Designing a minibinder against a Flavobacterium immunity protein

How does a small protein hold on to a surface made largely of loops, where greasy side chains lie among charges and backbone groups that water already satisfies? Covering the greasy parts pays, but each buried polar group needs a new partner. That is the problem posed by this site on the Immunity protein 35 domain-containing protein from Flavobacterium columnare.

The target sequence is: MLTDQEMLKVAERYLEKRKGTKTIDVIIEGIYKKPYGNIYSYQSKDYIDTGNFNKSLVGNAPFLVEKETGRVVQFSTSTILEEEIKAYENGTIGKSLDLYWYPDEDRFDYK

The starting minibinder, 76 residues long, is: MEKYRLTIEPLPGGKAKVVVENEERKPVAEVKVKDREEAMMAAVKLYLSTISGDPDIPYDVSGYDLSLDGNQVTVQ

Computed backbone of the complex, before any changes:
Amino acid sequence: MLTDQEMLKVAERYLEKRKGTKTIDVIIEGIYKKPYGNIYSYQSKDYIDTGNFNKSLVGNAPFLVEKETGRVVQFSTSTILEEEIKAYENGTIGKSLDLYWYPDEDRFDYK
Amino acid sequence: MEKYRLTIEPLPGGKAKVVVENEERKPVAEVKVKDREEAMMAAVKLYLSTISGDPDIPYDVSGYDLSLDGNQVTVQ
Repeated sequence: MLTDQEMLKVAERYLEKRKGTKTIDVIIEGIYKKPYGNIYSYQSKDYIDTGNFNKSLVGNAPFLVEKETGRVVQFSTSTILEEEIKAYENGTIGKSLDLYWYPDEDRFDYK
Repeated sequence: MEKYRLTIEPLPGGKAKVVVENEERKPVAEVKVKDREEAMMAAVKLYLSTISGDPDIPYDVSGYDLSLDGNQVTVQ
């Protein structure tokens, strides 16, 4: 079972991994704790620093770090977040090639 | 683009919710914002994010015009 600090480290690694070659810096904006792990939201650092809404991200979806394994689950942006959370909790979340990120292997997968 | 429909829904306290619906009128994206001015900017951003498929771009709202018909928004 990961601690809050261990899950936060995974979340930060995941955001850096997702950035790849993009130039935009993002920062964790919110943390929502669940029994099964922590859900992290993120936002443009420029928006946070300046308050300029035109610099903000809109429509980006949060991700979950699972407490038991540290596996990251990326919620889809093609449906409403509440529906994604329900689907995850019910075991019916829709698959995508980068749905999961396995931090130990540094690997995206749909299984 | 009539493939997606945007609406701005007023909320209590002067807040607003921007919703993107697909062709079947199913919500596929939404965001809550603190006021109507942010709702107008967020509508452009949410629309562009939806049609591009990349949510990690801070889309620039300048150069776009919005028109309203009731709660329905058109981006031009």

All structures and changes in binding described here are computed, with none measured. Each variant is made from the best design so far, called the parent sequence, and its mutations carry forward only if it improves on that parent. Mutations always belong to the binder.

Together, D54G and P55F leave the binder's predicted hold on the target about as it was. In this binder loop, glycine gives up the salt bridge to target K22, while phenylalanine lies against target G59 and T77, where proline met N60 and T77. Binder S49 also gains a hydrogen bond to the backbone of target V58. Gains and losses may cancel.

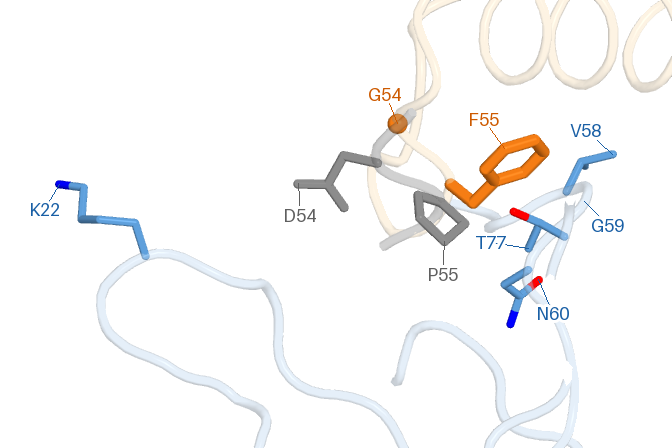
P55F and D54G with target K22, V58, G59, N60 and T77, showing old side chains in gray, new ones in orange and target residues in blue. In every panel, a dashed line is a polar contact in that particular model; the text counts only contacts that most of the models share.

The E30L variant is expected to bind more strongly than the parent sequence. Glutamate, on the binder's third strand, only grazes target I80. Leucine rests against target S78, T79 and I80, and its backbone hydrogen-bonds to that of T77. A nonpolar side chain probably helps the strand settle against this loop without burying a charge. E30L is carried forward.

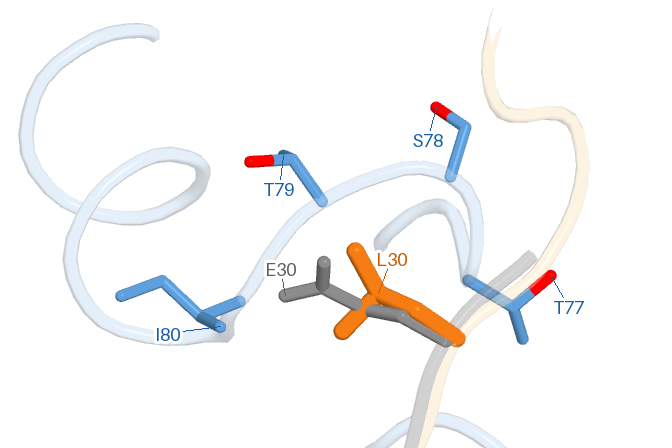
E30L with target T77, S78, T79 and I80, the old binder overlaid on the new pose.

In the model, D54L renders the binder far less sticky toward the target. The salt bridge to target K22 disappears and leucine finds no lasting partner. Binder L30 also leaves target S78, and binder P55 leaves target N60. Since the earlier glycine variant tolerates losing this bridge, either leucine suits the loop poorly or P55F compensates there.

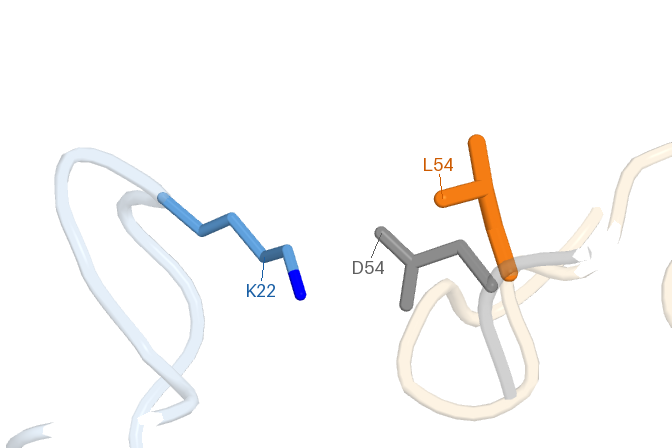
D54L with target K22.

With E38H, K45R and S49T, all in the binder's first helix, the predicted grip loosens greatly. Histidine loses glutamate's contact with target F53. Arginine hydrogen-bonds to target N54 but lacks lysine's bonds to the backbone of N54 and S56. Threonine adds a bond to the backbone of target V58, yet binder V31, A42 and D60 each lose a contact, suggesting a wider disturbance.

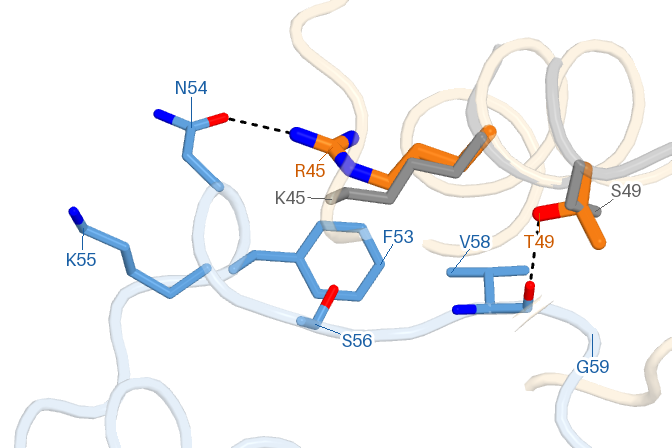
K45R and S49T with target F53, N54, S56, V58 and G59.

L46V leaves the modelled hold looser than that of the parent sequence. Leucine reaches from the helix to target V58, which the shorter valine hardly meets, and binder L30 loses target I80. Reach appears to matter here as well as nonpolar character.

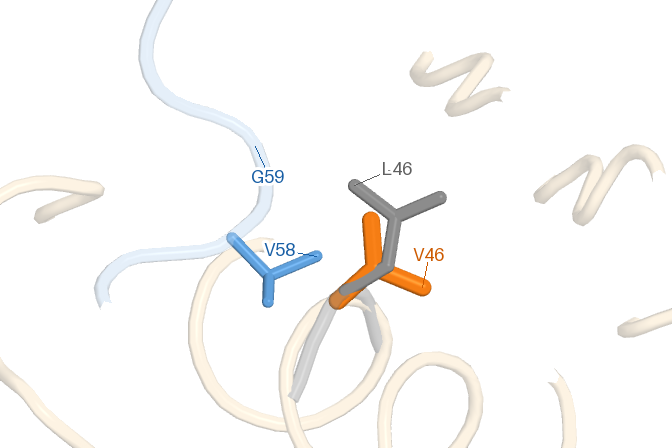
L46V with target V58 and G59.

The variant with A42Y and K45H is predicted to bind far more weakly. In the parent helix, alanine fits against target F53 and V58 while lysine bonds to the nearby target backbone. The variant cannot be placed reliably, so its contacts are unknown. Crowding by tyrosine and the shorter reach of histidine are both plausible causes.

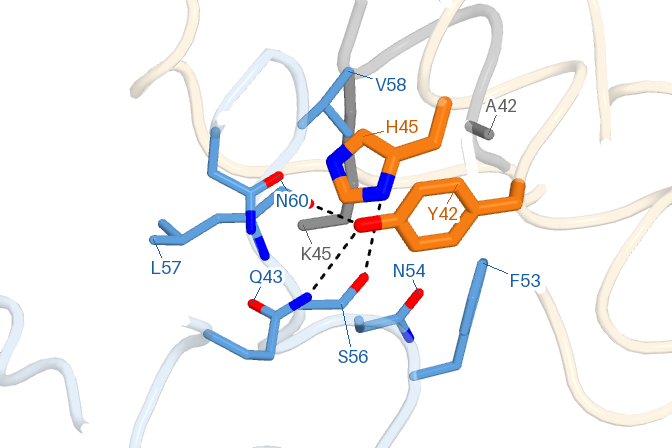
A42Y and K45H with target F53, N54, S56 and V58.

V28N, A29Y and K45L render the binder much less sticky, by prediction. On the strand, asparagine bonds to the backbone of target T77 and S78, and tyrosine spreads over target V58, G59, N60 and T77, where the old residues made only light contact. However, binder L30 loses its backbone pairing, and leucine 45, though still against target F53 and V58, cannot make lysine's hydrogen bonds. New contacts need not repay those they displace.

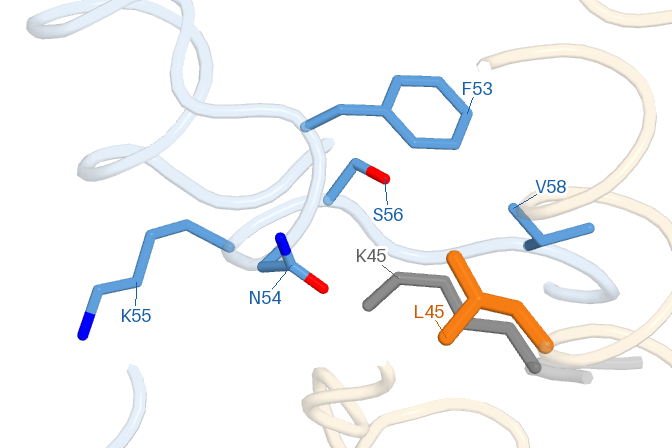
K45L with target F53, N54, S56 and V58.

The computed grip of the variant with A29P, L30Y and I57L loosens. Tyrosine 30 keeps target I80 and reaches A61, P62 and L81, but the backbone bond to target T77 is gone. Proline, like alanine, only brushes T77, while leucine 57 in the binder loop gains contact with target K22. Either the rigid proline or the bulky tyrosine could be upsetting the strand pairing.

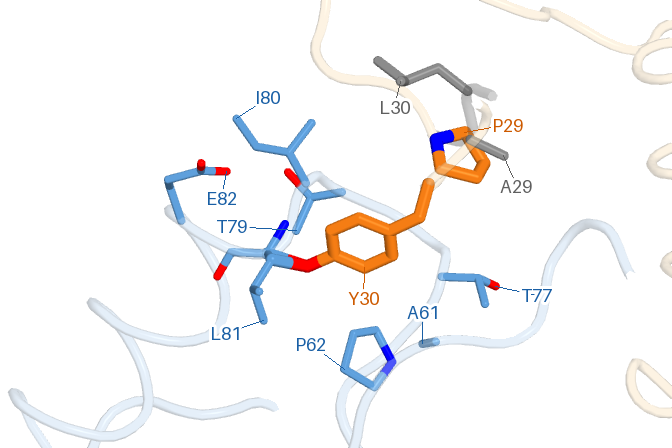
L30Y and A29P with target A61, P62, T77, I80 and L81, the old binder overlaid on the new pose.

E38R leaves the predicted hold essentially unchanged. Arginine keeps this helix position against target F53 and adds a hydrogen bond to target Y47, while binder V31 slips off target V58. Tolerance of a charge reversal suggests that the negative charge is dispensable.

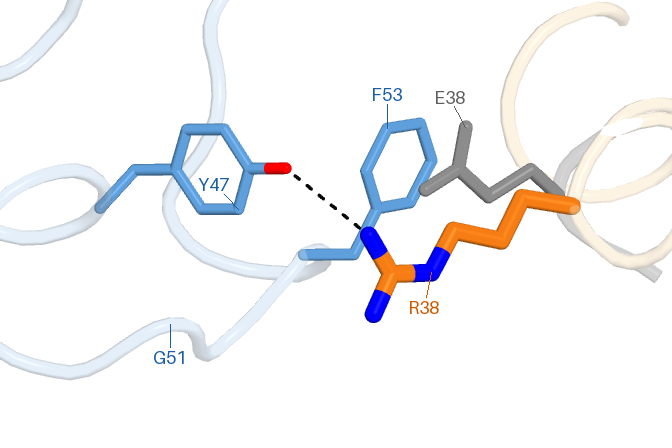
E38R with target Y47, G51 and F53.

The variant combining L30Q, E38F and K45R is expected to show weaker binding. Glutamine retains the pairing with target T77 and bonds to the backbone of S78, but misses I80. Phenylalanine stays on target F53, and this time arginine does bond to the backbone of target F53, N54 and S56. Binder D60 and V61 lose their bonds to target N54, and binder P55 leaves target N60, so part of the cost may fall on the binder loop.

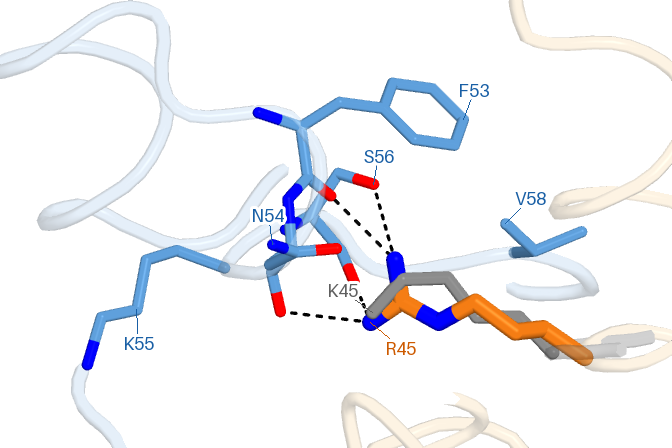
K45R with target F53, N54, S56 and V58.

E38L, A42M and P58H make the modelled binder far less sticky. Leucine 38 loses target F53, while methionine keeps alanine's partners. In the loop, proline lay against target I24, K55 and L57; histidine gives up L57, meets D46, and hydrogen-bonds to S44 and the K55 backbone. Polar bonds may be a poor exchange for that nonpolar fit, though no mutation is isolated here.

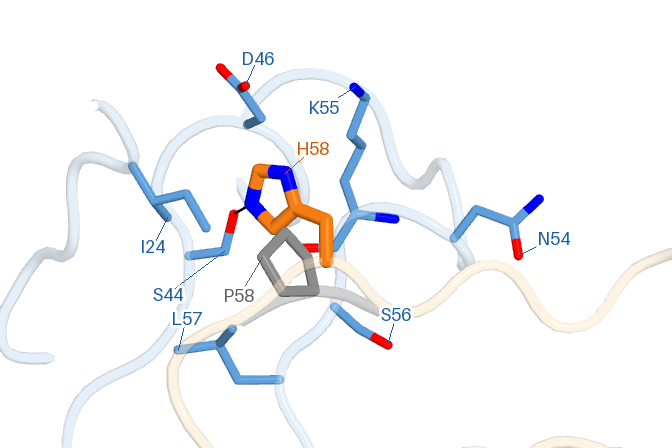
P58H with target I24, S44, D46, K55 and L57.

With K45G, the predicted grip loosens sharply, and no dependable bound arrangement emerges. Lysine offers both a hydrocarbon stem, lying along target F53, N54 and V58, and an amino group that bonds to the backbone of N54 and S56. Glycine removes both and may also destabilize the helix.

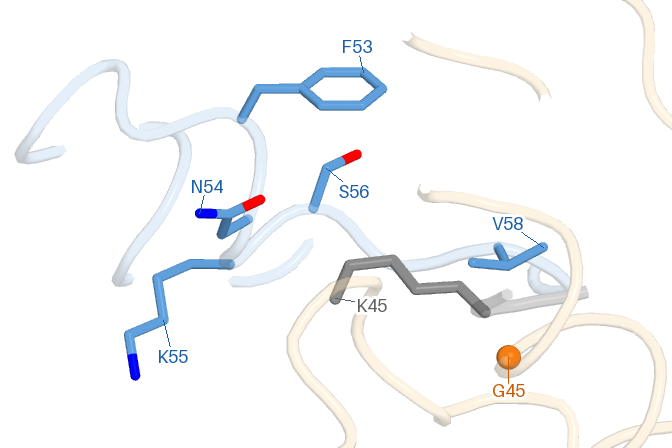
K45G with target F53, N54, S56 and V58.

A29M, A42L and D54E leave the computed hold far looser. They enlarge a strand residue near target T77, a helix residue against target F53 and V58, and the loop partner of target K22. The binder's position becomes too uncertain for contacts to explain the result. Branched leucine might crowd position 42.

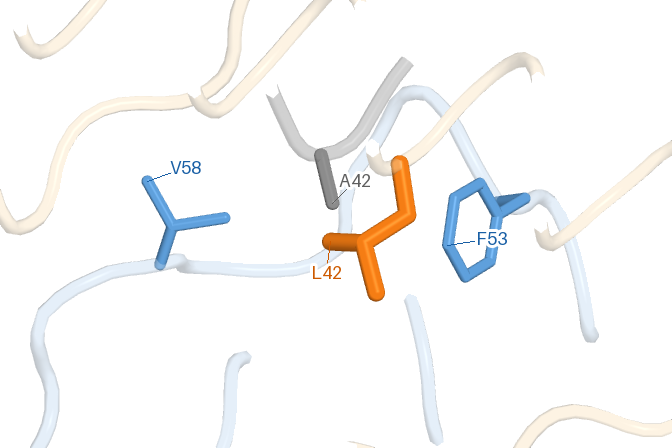
A42L with target F53 and V58.

The L46E variant is predicted to bind much more weakly than the parent sequence. Leucine covered target V58, and with glutamate there is no trustworthy placement of the binder. Stripping water from a carboxylate to set it against valine is probably too costly.

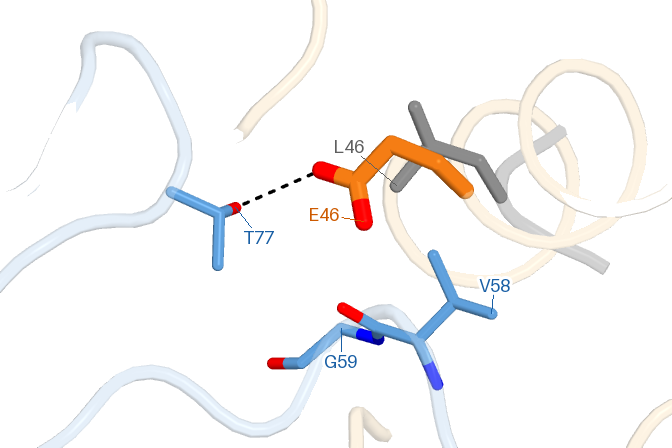
L46E with target V58, G59 and T77.

V28W, M41L and D60H are expected to render the binder less sticky. Tryptophan covers target S78, T79 and I80, far more than valine did, but binder L30 loses S78, T79 and its backbone bond to T77, as though the two compete. Leucine 41 keeps methionine's contact with target F53, and histidine 60 touches target N54 without aspartate's hydrogen bond.

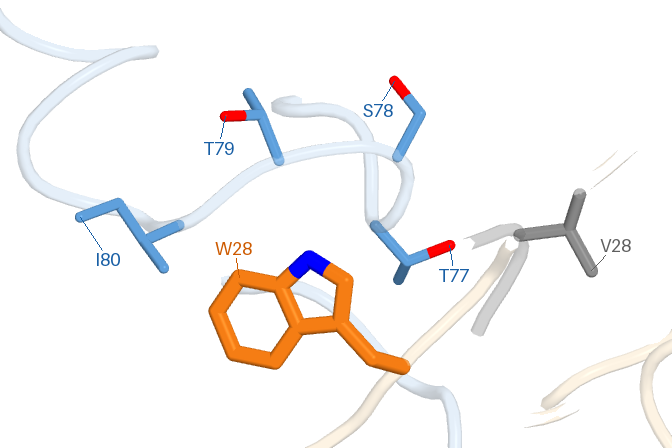
V28W with target T77, S78, T79 and I80, the old binder overlaid on the new pose.

With K3N and E38Q, the modelled grip tightens. Loop position 3 has no lasting target contact before or after, and glutamine 38 rests on target F53 as glutamate did. The contacts do not explain the gain. A neutral amide may sit more comfortably by the aromatic ring, but K3N could contribute too. Both join the parent sequence.

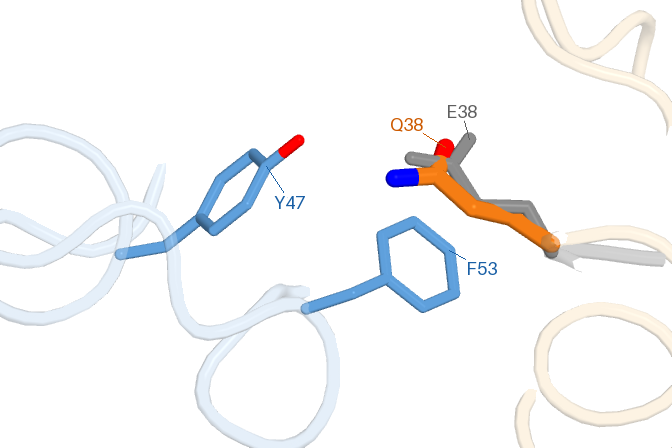
E38Q with target Y47 and F53.

A16H, P27V and V75I leave the predicted hold tighter. Valine 27, in the loop before the third strand, meets target S78, whereas proline had no stable partner in the parent. Binder L30 gives up target T79 and I80. Strand positions 16 and 75 make no lasting target contact and might act through the binder's fold. Credit cannot be divided, and all three are kept.

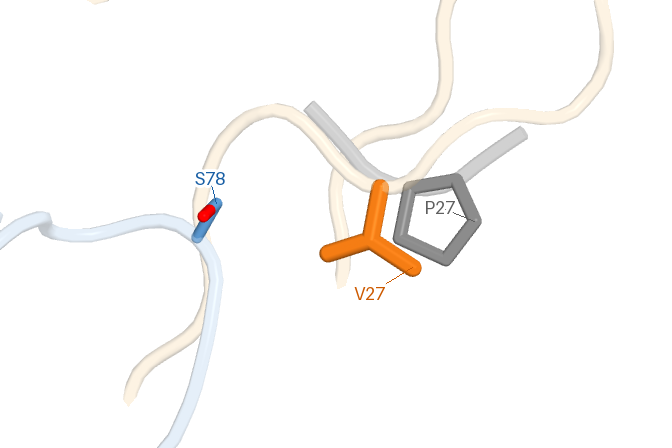
P27V with target S78.

The K26R variant is expected to bind on par with the parent sequence. Neither side chain engages the target steadily from this loop, and the positive charge is conserved. The parent keeps lysine.

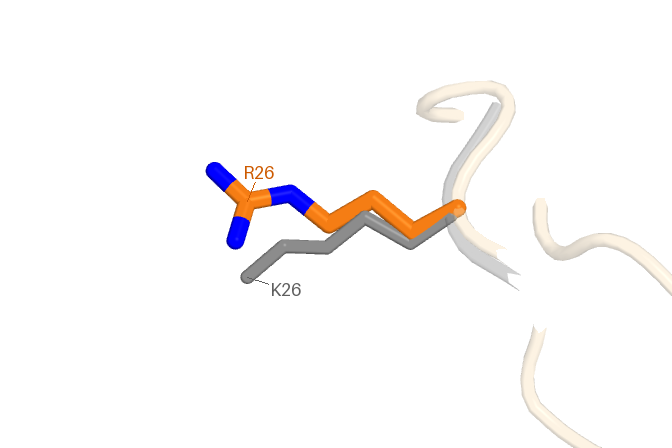
K26R, with no target residue near enough to draw.

L46R, D56N and Y59H render the binder less sticky in the prediction. Arginine keeps target V58 and reaches G59 and the backbone of T77, while binder L30 loses its own bond to T77. Asparagine preserves the contacts with target Y42 but forfeits the salt bridge to target R18, and position 59 stays peripheral. Binder D60 also loses its bond to target N54. These losses seem to outweigh the gains, which include a backbone bond from binder V28 to target S78.

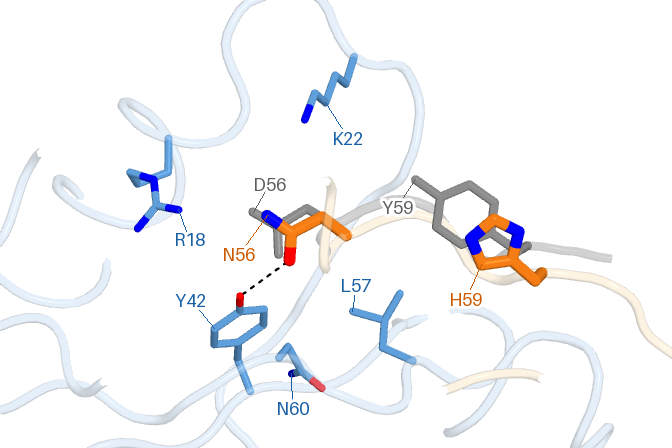
D56N and Y59H with target R18, K22, Y42, L57 and N60.

The best design overall carries K3N, A16H, P27V, E30L, E38Q and V75I. It is predicted to bind far better than the starting design, and its interface is modelled with confidence.

Its sequence is: MENYRLTIEPLPGGKHKVVVENEERKVVALVKVKDREQAMMAAVKLYLSTISGDPDIPYDVSGYDLSLDGNQVTIQ

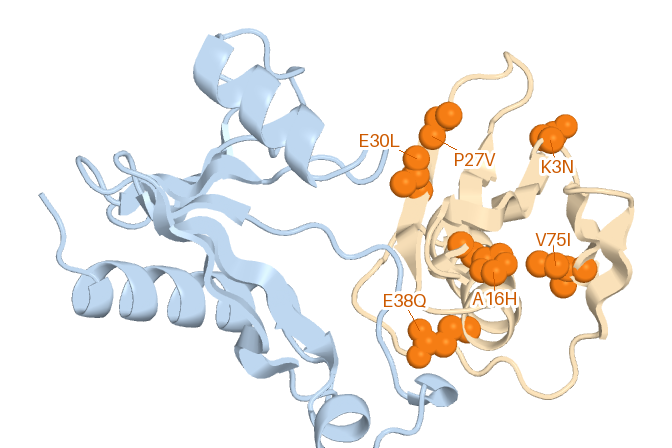
The final complex, with the target in pale blue, the binder in pale orange and side chains that differ from the start as orange spheres.

The predictions favor a binder helix fitted closely to target F53 and V58, with methionine at 41, small alanine at 42, lysine at 45 to bond to the target backbone, and leucine at 46. Glycine at 45, or valine or glutamate at 46, each weakens predicted binding alone. Larger residues at 42 appear only in much poorer variants, though always with other mutations. Position 38 accepts long polar side chains that stay on target F53, with glutamine in the best design.

Along the binder's third strand, the predictions favor leucine at 30 with its backbone paired to target T77, valine at 31 against target V58, and possibly valine at 27 just before the strand. Aromatic residues at 28 to 30 accompany loss of that pairing and look best avoided.

In the binder loop, the favored arrangement keeps aspartates at 54 and 56 opposite target K22 and R18, prolines at 55 and 58 against target N60 and the I24 and L57 patch, and hydrogen bonds from binder D60 and V61 to target N54. Across the site, the predictions favor modest side chains that preserve this network over large ones that add contacts at its expense.